User: The target is HybG, a hydrogenase maturation factor from Kluyvera ascorbata, possibly just one domain of it. Its site is a patch of strands and adjoining loops, and the binder is an antibody Fv. Where do they meet?

Target sequence: MCIGVPGKIVAVGESIHEPAWVEINAIKRQINLSLVCENSPQELLGCWVLVHVGFAMSIIDEDEAGNIMEILKKISGEAIIP

Starting Fv: VH: QVQLKQSGPGLVQPSQSLSITCTVSGFSLTEDDVHWVRQSPGKGLEWLGVISYSGNTNYNTPFTSRLSINKDNSKSQVFFKMNSLQSNDTAIYYCAREAIRTMPVIDYWGQGTLVTVSA VL: DILLTQSPVILSVSPGERVSFSCRASQSVEQNLHWYQQRTNGSPRLLIKYSSTLESGIPSRFSGSGSGTDFTLSINSVESEDIADYYCQQDYDSVYTFGAGTKLELK

In silico complex, binder last:
Amino acid sequence: MCIGVPGKIVAVGESIHEPAWVEINAIKRQINLSLVCENSPQELLGCWVLVHVGFAMSIIDEDEAGNIMEILKKISGEAIIP
Amino acid sequence: QVQLKQSGPGLVQPSQSLSITCTVSGFSLTEDDVHWVRQSPGKGLEWLGVISYSGNTNYNTPFTSRLSINKDNSKSQVFFKMNSLQSNDTAIYYCAREAIRTMPVIDYWGQGTLVTVSA
Amino acid sequence: DILLTQSPVILSVSPGERVSFSCRASQSVEQNLHWYQQRTNGSPRLLIKYSSTLESGIPSRFSGSGSGTDFTLSINSVESEDIADYYCQQDYDSVYTFGAGTKLELK
Repeated sequence: MCIGVPGKIVAVGESIHEPAWVEINAIKRQINLSLVCENSPQELLGCWVLVHVGFAMSIIDEDEAGNIMEILKKISGEAIIP
Repeated sequence: QVQLKQSGPGLVQPSQSLSITCTVSGFSLTEDDVHWVRQSPGKGLEWLGVISYSGNTNYNTPFTSRLSINKDNSKSQVFFKMNSLQSNDTAIYYCAREAIRTMPVIDYWGQGTLVTVSA
Repeated sequence: DILLTQSPVILSVSPGERVSFSCRASQSVEQNLHWYQQRTNGSPRLLIKYSSTLESGIPSRFSGSGSGTDFTLSINSVESEDIADYYCQQDYDSVYTFGAGTKLELK
């Protein structure tokens, strides 16, 4: 399974049917929250997620996000880009 | 009302450094991003990089070794520094705001700073 | 990098005519395509965001359409104040790119 890219949720809509946005390395990407949203998207604002193919795949904590980012930097030799 | 005001034009000698200050009003640097774009006859509009609301940066690949973007949130100022300028770096340099909360997009631009690198 | 090819280079029209600007991307940018106007000695001005959404304060004679690789900006009745250069820009990729522009002039 491919490793997801960590991103921080920076904007959400009123429902999962409205656009949500994640920040990865200072760049904003539209993201689908349907796999991780249990109640309302507002609860996910500021959370870290693993991003794969336009979806938030799982919620991770900040320490885990930092560890994954460091691994990805070593593999690519460059800044992480979605 | 959103405004981005840039420090004035500069004449730069080859191999010297360029510094531009972008002072913003009408939005907070803790909420929105600021991008840098230059415009030249040879390459047109060229994206240089961004400093995010959280302070993270991302630079266009050709500039990673010589570009530095910093900010002071309390002074509402963004600082652009580029080293080792050559004649092909002559351009108008812009700072521009990216709105984040709804549909992120670059929407407001500074007035531009003409930078001439002497031959 | 994603290349944006704008055509034509110059559009010459009479006031009141309809005009269309083309922007083609070298790969799909979905709807992450924005249009800017730049008047002589001015800074770029956002007109259309995300292919078809009109920016607040922009006259309703401006419209945009397209998705994927083929995008169009239209002015349904050109006015003299519309004389400017028009640029498309994508933010689908982590490196933002601009088209080379189309100049609109009056006959």

Advisor: Every structure and outcome here is computed, not measured. H: and L: mark the antibody's heavy and light chains, each numbered sequentially, and unprefixed residues are the target's. The Fv lies against Val10, Trp21 and the stretch from Ala26 to Arg29. H:Asp33 forms a salt bridge with Lys28 but also sits near the like-charged Glu23. Each mutant is compared with the parent sequence, the best design so far.

User: How does H:Y53E + L:Y50L + L:D91Y + L:S94T fare?

Advisor: It is predicted to bind worse, with no reliable pose. The parent rests H:Tyr53 on Val10, L:Tyr50 on Trp21 and L:Ser94 on Ile81, while L:Asp91 has no steady partner. Losing two aromatic rings from hydrophobic contacts may hurt, but the four changes cannot be separated.

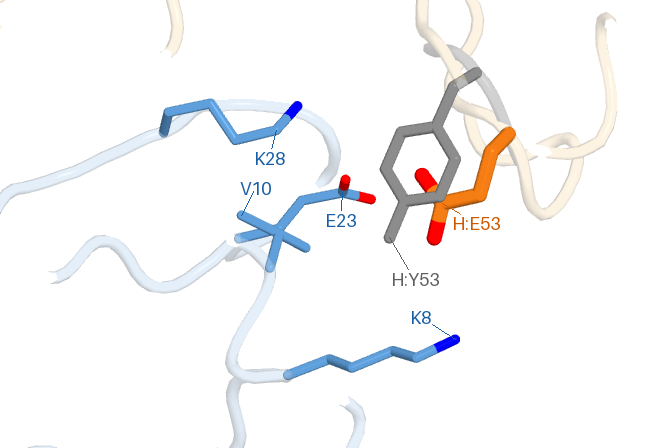
H:Y53E near Lys8, Val10, Glu23 and Lys28, with the old side chain gray, the new one orange and target residues blue. These views use one predicted model apiece and draw its polar contacts as dashes; the text counts only contacts that most of the models share.

User: What about H:S54N?

Advisor: Predicted affinity decreases. H:Ser54, in CDR-H2, only grazes Glu23, and the mutant's placement is uncertain, so the contacts offer no explanation.

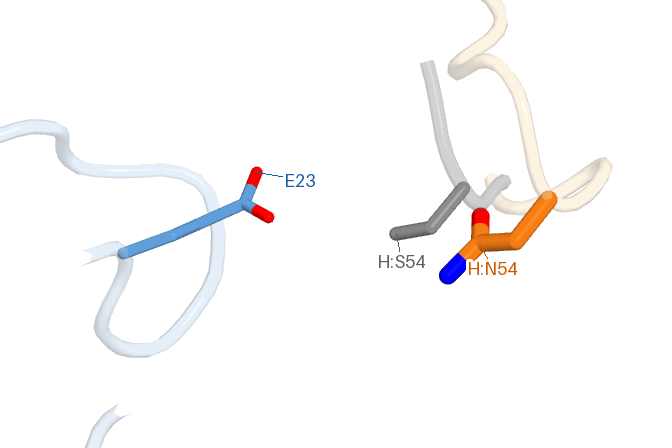
H:S54N beside Glu23.

User: And H:P104T?

Advisor: That mutant is far inferior by the score and has no dependable pose. H:Pro104, in CDR-H3, packs against Trp21 and Lys28. Threonine probably gives up both the ring's fit and its restraint on the loop.

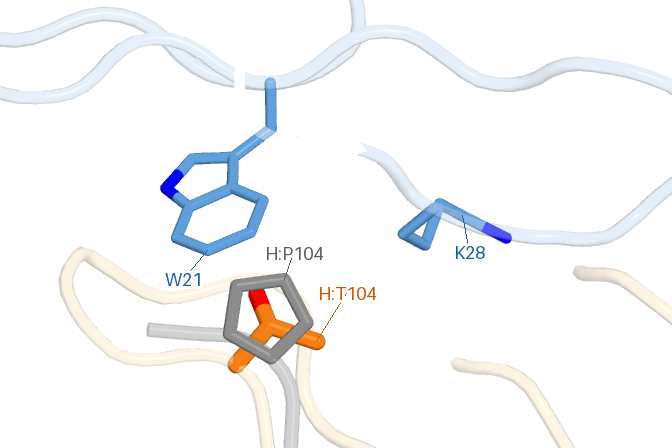
H:P104T laid onto the parent's pose, with Trp21 and Lys28.

User: What does H:T57M do?

Advisor: Predicted affinity is essentially unchanged. In CDR-H2, threonine skims Asn25 and Ala26 and methionine skims only Ala26, which suggests a peripheral position.

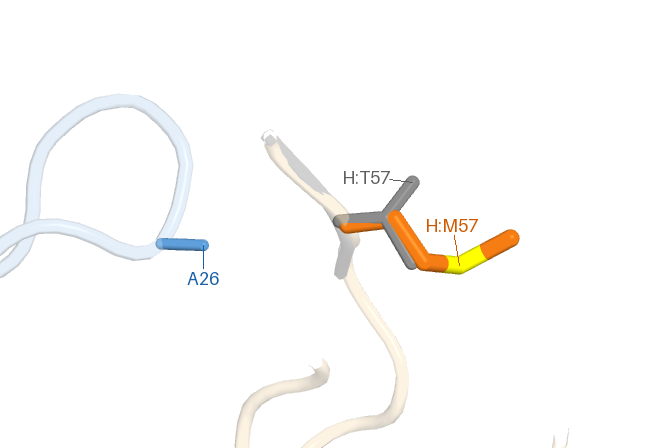
H:T57M near Ala26.

User: How about H:N56R next door?

Advisor: It is about level by the score. Asparagine lightly touches Glu23 and Ala26, whereas arginine reaches Met69. H:Asn58 also gains packing on Ile27, and H:Glu98 a salt bridge with Lys28, yet these bring no net benefit.

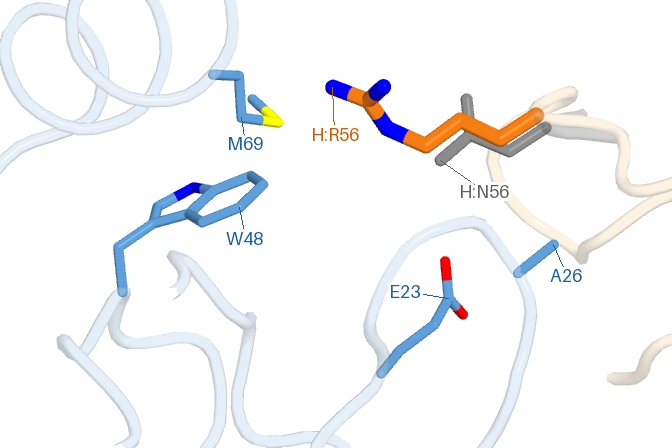
H:N56R with Glu23, Ala26, Trp48 and Met69.

User: What happens with H:P104E?

Advisor: Predicted affinity falls sharply, and no convincing pose emerges. Glutamate could in principle pair with Lys28, but proline's compact, nonpolar ring seems to matter more beside Trp21.

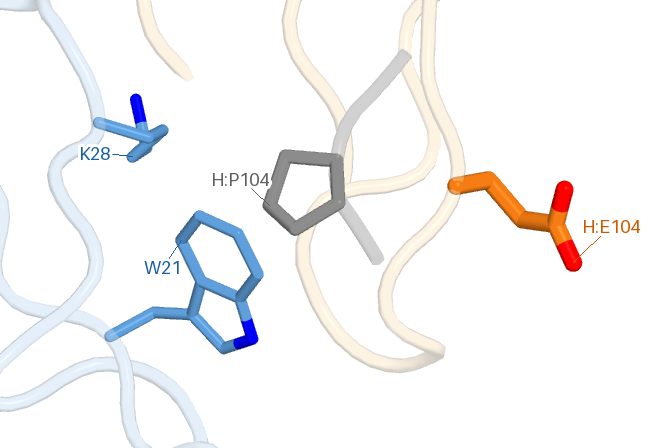
H:P104E laid onto the parent's pose, with Trp21 and Lys28.

User: And H:V50L + H:T57L + H:P104W + L:S94I?

Advisor: The combination is inferior by the score and cannot be placed reliably. In the parent, H:Val50 and H:Thr57 brush the region around Ala26, and L:Ser94 meets Ile81. Replacing H:Pro104 is a plausible cause, given the other mutants there, but it is not isolated.

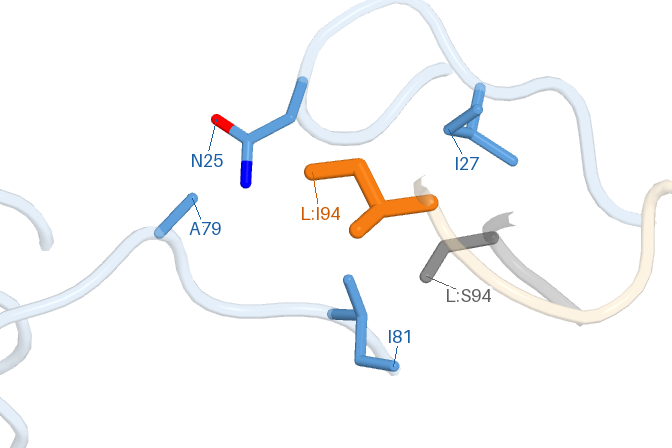
L:S94I with Asn25, Ile27, Ala79 and Ile81.

User: What about H:R101Y in CDR-H3?

Advisor: It is predicted to bind about as well as the parent sequence. Both side chains just reach Ala11, so this position seems to contribute little. H:Asn58 again picks up packing on Ile27.

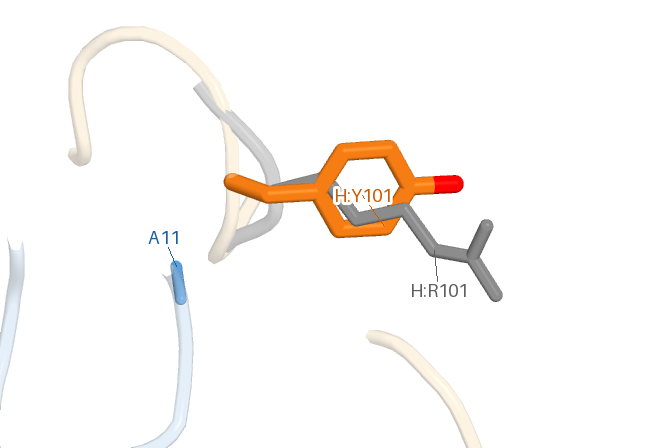
H:R101Y near Ala11.

User: And H:E98R in the same loop?

Advisor: This mutant is predicted to bind much worse, with no trustworthy pose. H:Glu98 makes only slight contact with Lys28, but charges act at a distance, so arginine probably turns attraction into repulsion.

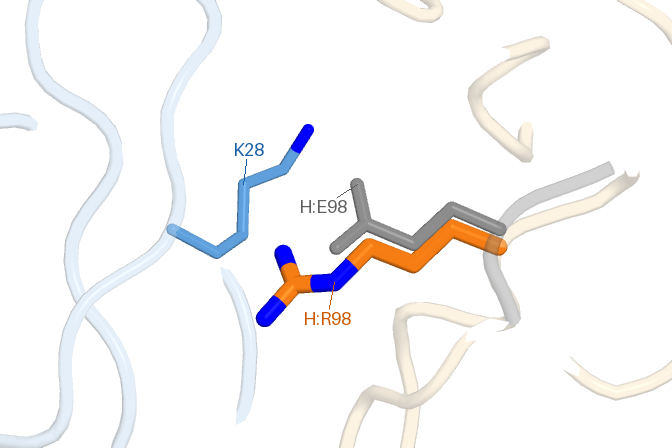
H:E98R near Lys28.

User: How does H:Y53L + H:R101K do?

Advisor: Predicted affinity increases, and this becomes the parent sequence. Leucine keeps tyrosine's packing on Val10, and lysine grazes Ala11 as arginine does. Elsewhere, H:Ser52 gains a hydrogen bond to Glu23 and H:Asn56 packs on Ala26, while H:Trp47 loses its packing on Ile27. The smaller leucine may let CDR-H2 settle closer, though neither change is tested alone.

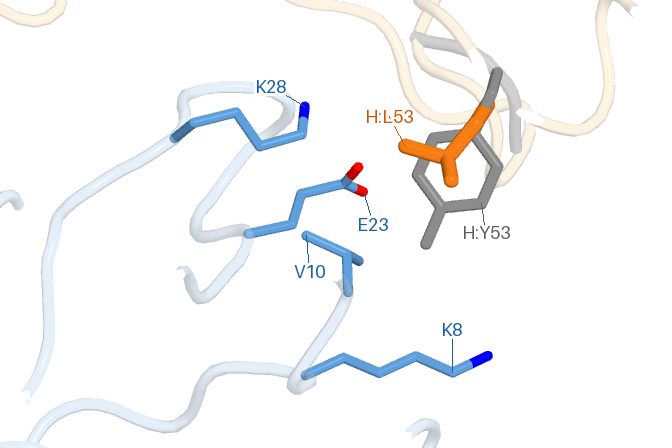
H:Y53L with Lys8, Val10, Glu23 and Lys28.

User: What comes of H:N58L + L:S94W?

Advisor: Predicted affinity holds roughly steady, so the parent sequence stays. H:Leu58 packs on Ile27, replacing asparagine's light contacts with Asn25, Ala26 and Ile27. In CDR-L3, L:Ser94 now only brushes Ile27, whereas tryptophan lies against Ile27 and Ile81. The added packing alone does not explain the result.

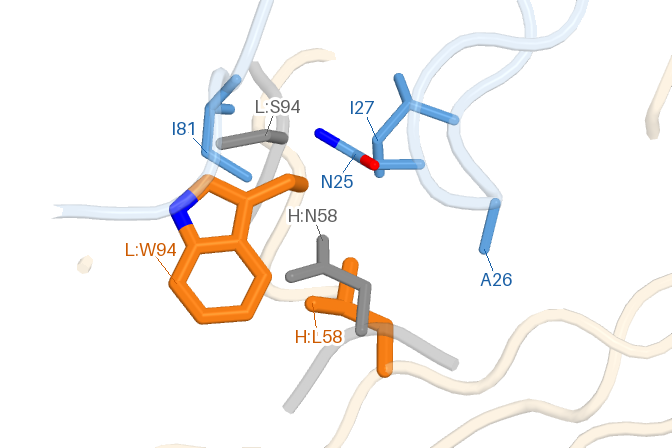
H:N58L + L:S94W with Asn25, Ala26, Ile27 and Ile81.

User: And L:S94W by itself?

Advisor: It is superior by the score and is carried forward. The large ring covers Ile27 and Pro82, nonpolar surface that serine hardly reaches. H:Trp47 regains Ile27 and H:Asn58 hydrogen-bonds to the backbone of Asn25, although H:Leu53 loosens from Val10. Leucine's side chain cannot make that bond, which may be why H:N58L cancels the gain.

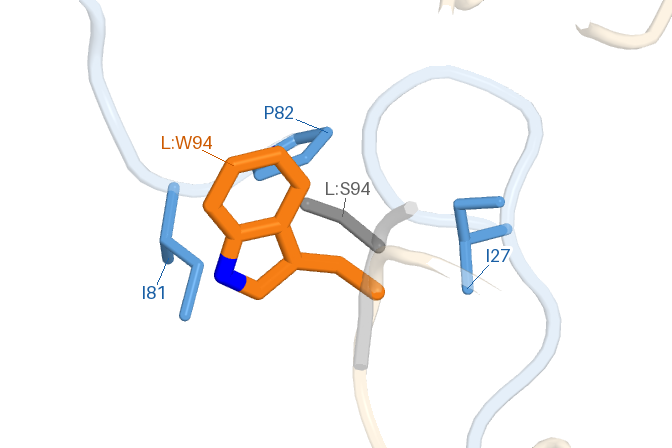
L:S94W with Ile27, Ile81 and Pro82.

User: What about H:S52V?

Advisor: Predicted affinity drops steeply, and the pose becomes uncertain. H:Ser52 hydrogen-bonds to Glu23 while fitting against Ala26. Valine lacks the hydroxyl, and its branch probably crowds the spot.

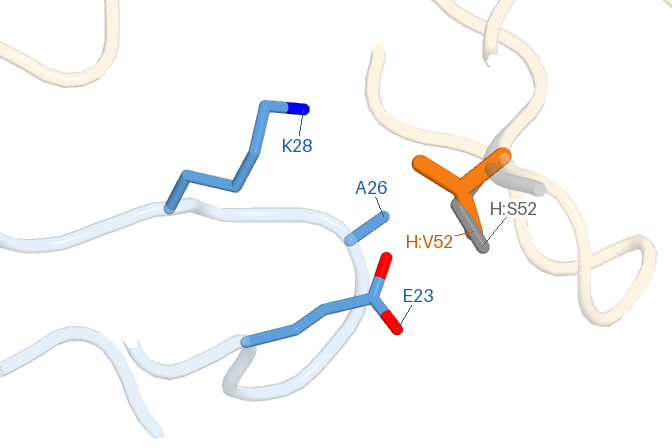
H:S52V with Glu23, Ala26 and Lys28.

User: And H:L53H + H:E98D?

Advisor: The pair is far inferior by the score. Histidine packs on Val10, which leucine now merely skims along with Glu23 and Lys28, and H:Val50 gains packing on Ala26. The shorter aspartate, however, loses glutamate's light contact with Lys28. Reach may matter as well as charge there, but either change could be responsible.

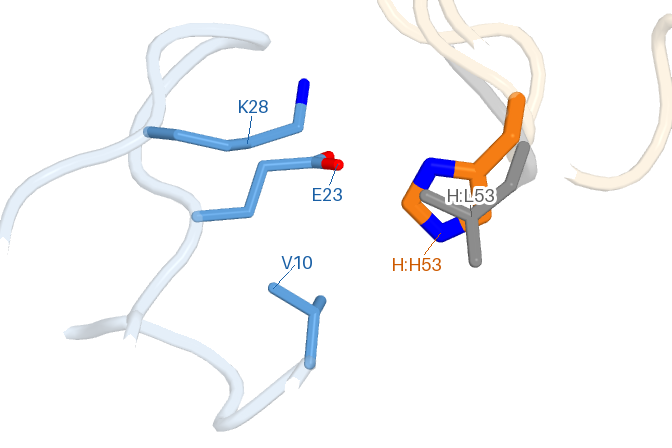
H:L53H with Val10, Glu23 and Lys28.

User: How does H:S54N fare on the current parent sequence?

Advisor: This time it is predicted to bind better, and it is kept. Where serine only grazes Glu23, the longer asparagine packs against it and forms a hydrogen bond. The same change is unfavorable in the starting Fv, so its value depends on context, perhaps on how the intervening changes seat CDR-H2.

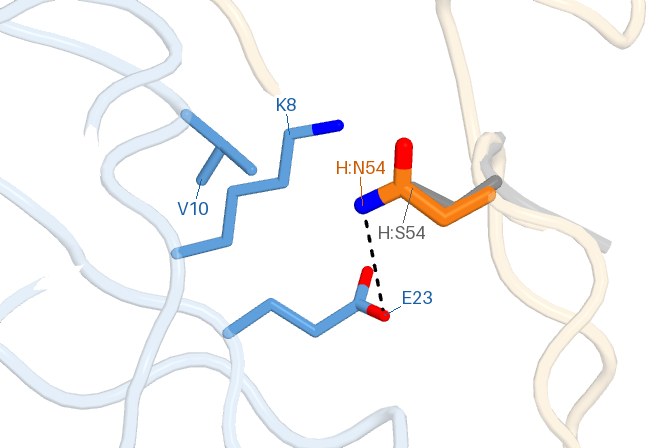
H:S54N with Lys8, Val10 and Glu23.

User: What about H:T57M + H:V105I + L:E30D + L:N32S?

Advisor: Predicted affinity rises, and all four changes are kept. H:Met57 skims Asn25 and Ala26 just as threonine does, and the other three positions, in CDR-H3 and CDR-L1, have no steady target contact before or after. The contacts do not explain the gain, and no single change can be credited.

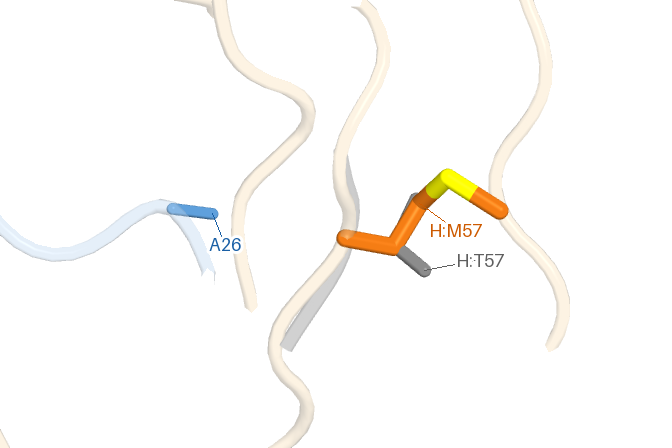
H:T57M near Ala26.

User: Which design is best overall?

Advisor: That last mutant, which is predicted to bind far better than the starting Fv and has a confidently modelled interface. It carries H:Y53L + H:S54N + H:T57M + H:R101K + H:V105I + L:E30D + L:N32S + L:S94W.

Final Fv: VH: QVQLKQSGPGLVQPSQSLSITCTVSGFSLTEDDVHWVRQSPGKGLEWLGVISLNGNMNYNTPFTSRLSINKDNSKSQVFFKMNSLQSNDTAIYYCAREAIKTMPIIDYWGQGTLVTVSA VL: DILLTQSPVILSVSPGERVSFSCRASQSVDQSLHWYQQRTNGSPRLLIKYSSTLESGIPSRFSGSGSGTDFTLSINSVESEDIADYYCQQDYDWVYTFGAGTKLELK

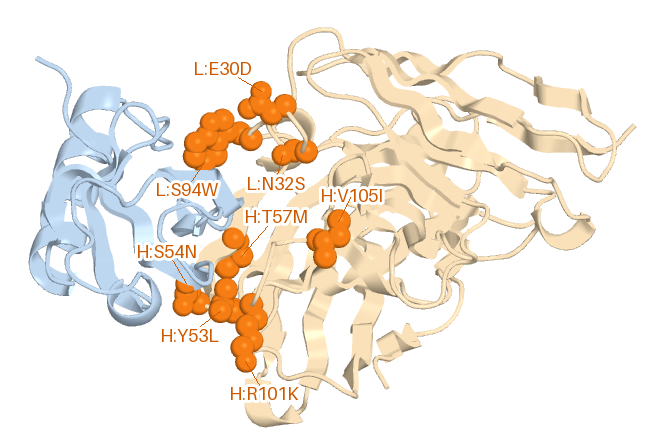
The final complex, with the target pale blue, the binder pale orange and side chains that differ from the start as orange spheres.

User: So what does this target want from a binder?

Advisor: The predictions favor neutral hydrogen-bonding side chains along CDR-H2. H:Ser52, H:Asn54 and H:Asn56 all bond to Glu23 in the final model, and H:Asn58 bonds to the backbone of Asn25.

Around Ile27 they favor aromatic bulk: H:Trp47, L:Tyr96 and L:Trp94, which also reaches Ile24, Arg29 and Pro82. The backbone of L:Tyr92 adds a hydrogen bond to Arg29.

Across Val10, Trp21 and Lys28, the model relies on nonpolar packing from H:Ile100, H:Pro104 and L:Tyr50, with H:Asp33 pairing with Lys28 and H:Glu98 best left in place. H:Thr57 and H:Arg101 each tolerate a quite different replacement.

The predictions argue against replacing H:Pro104, putting a positive charge at H:Glu98, or trading the polar groups of H:Ser52 and H:Asn58 for hydrophobic ones.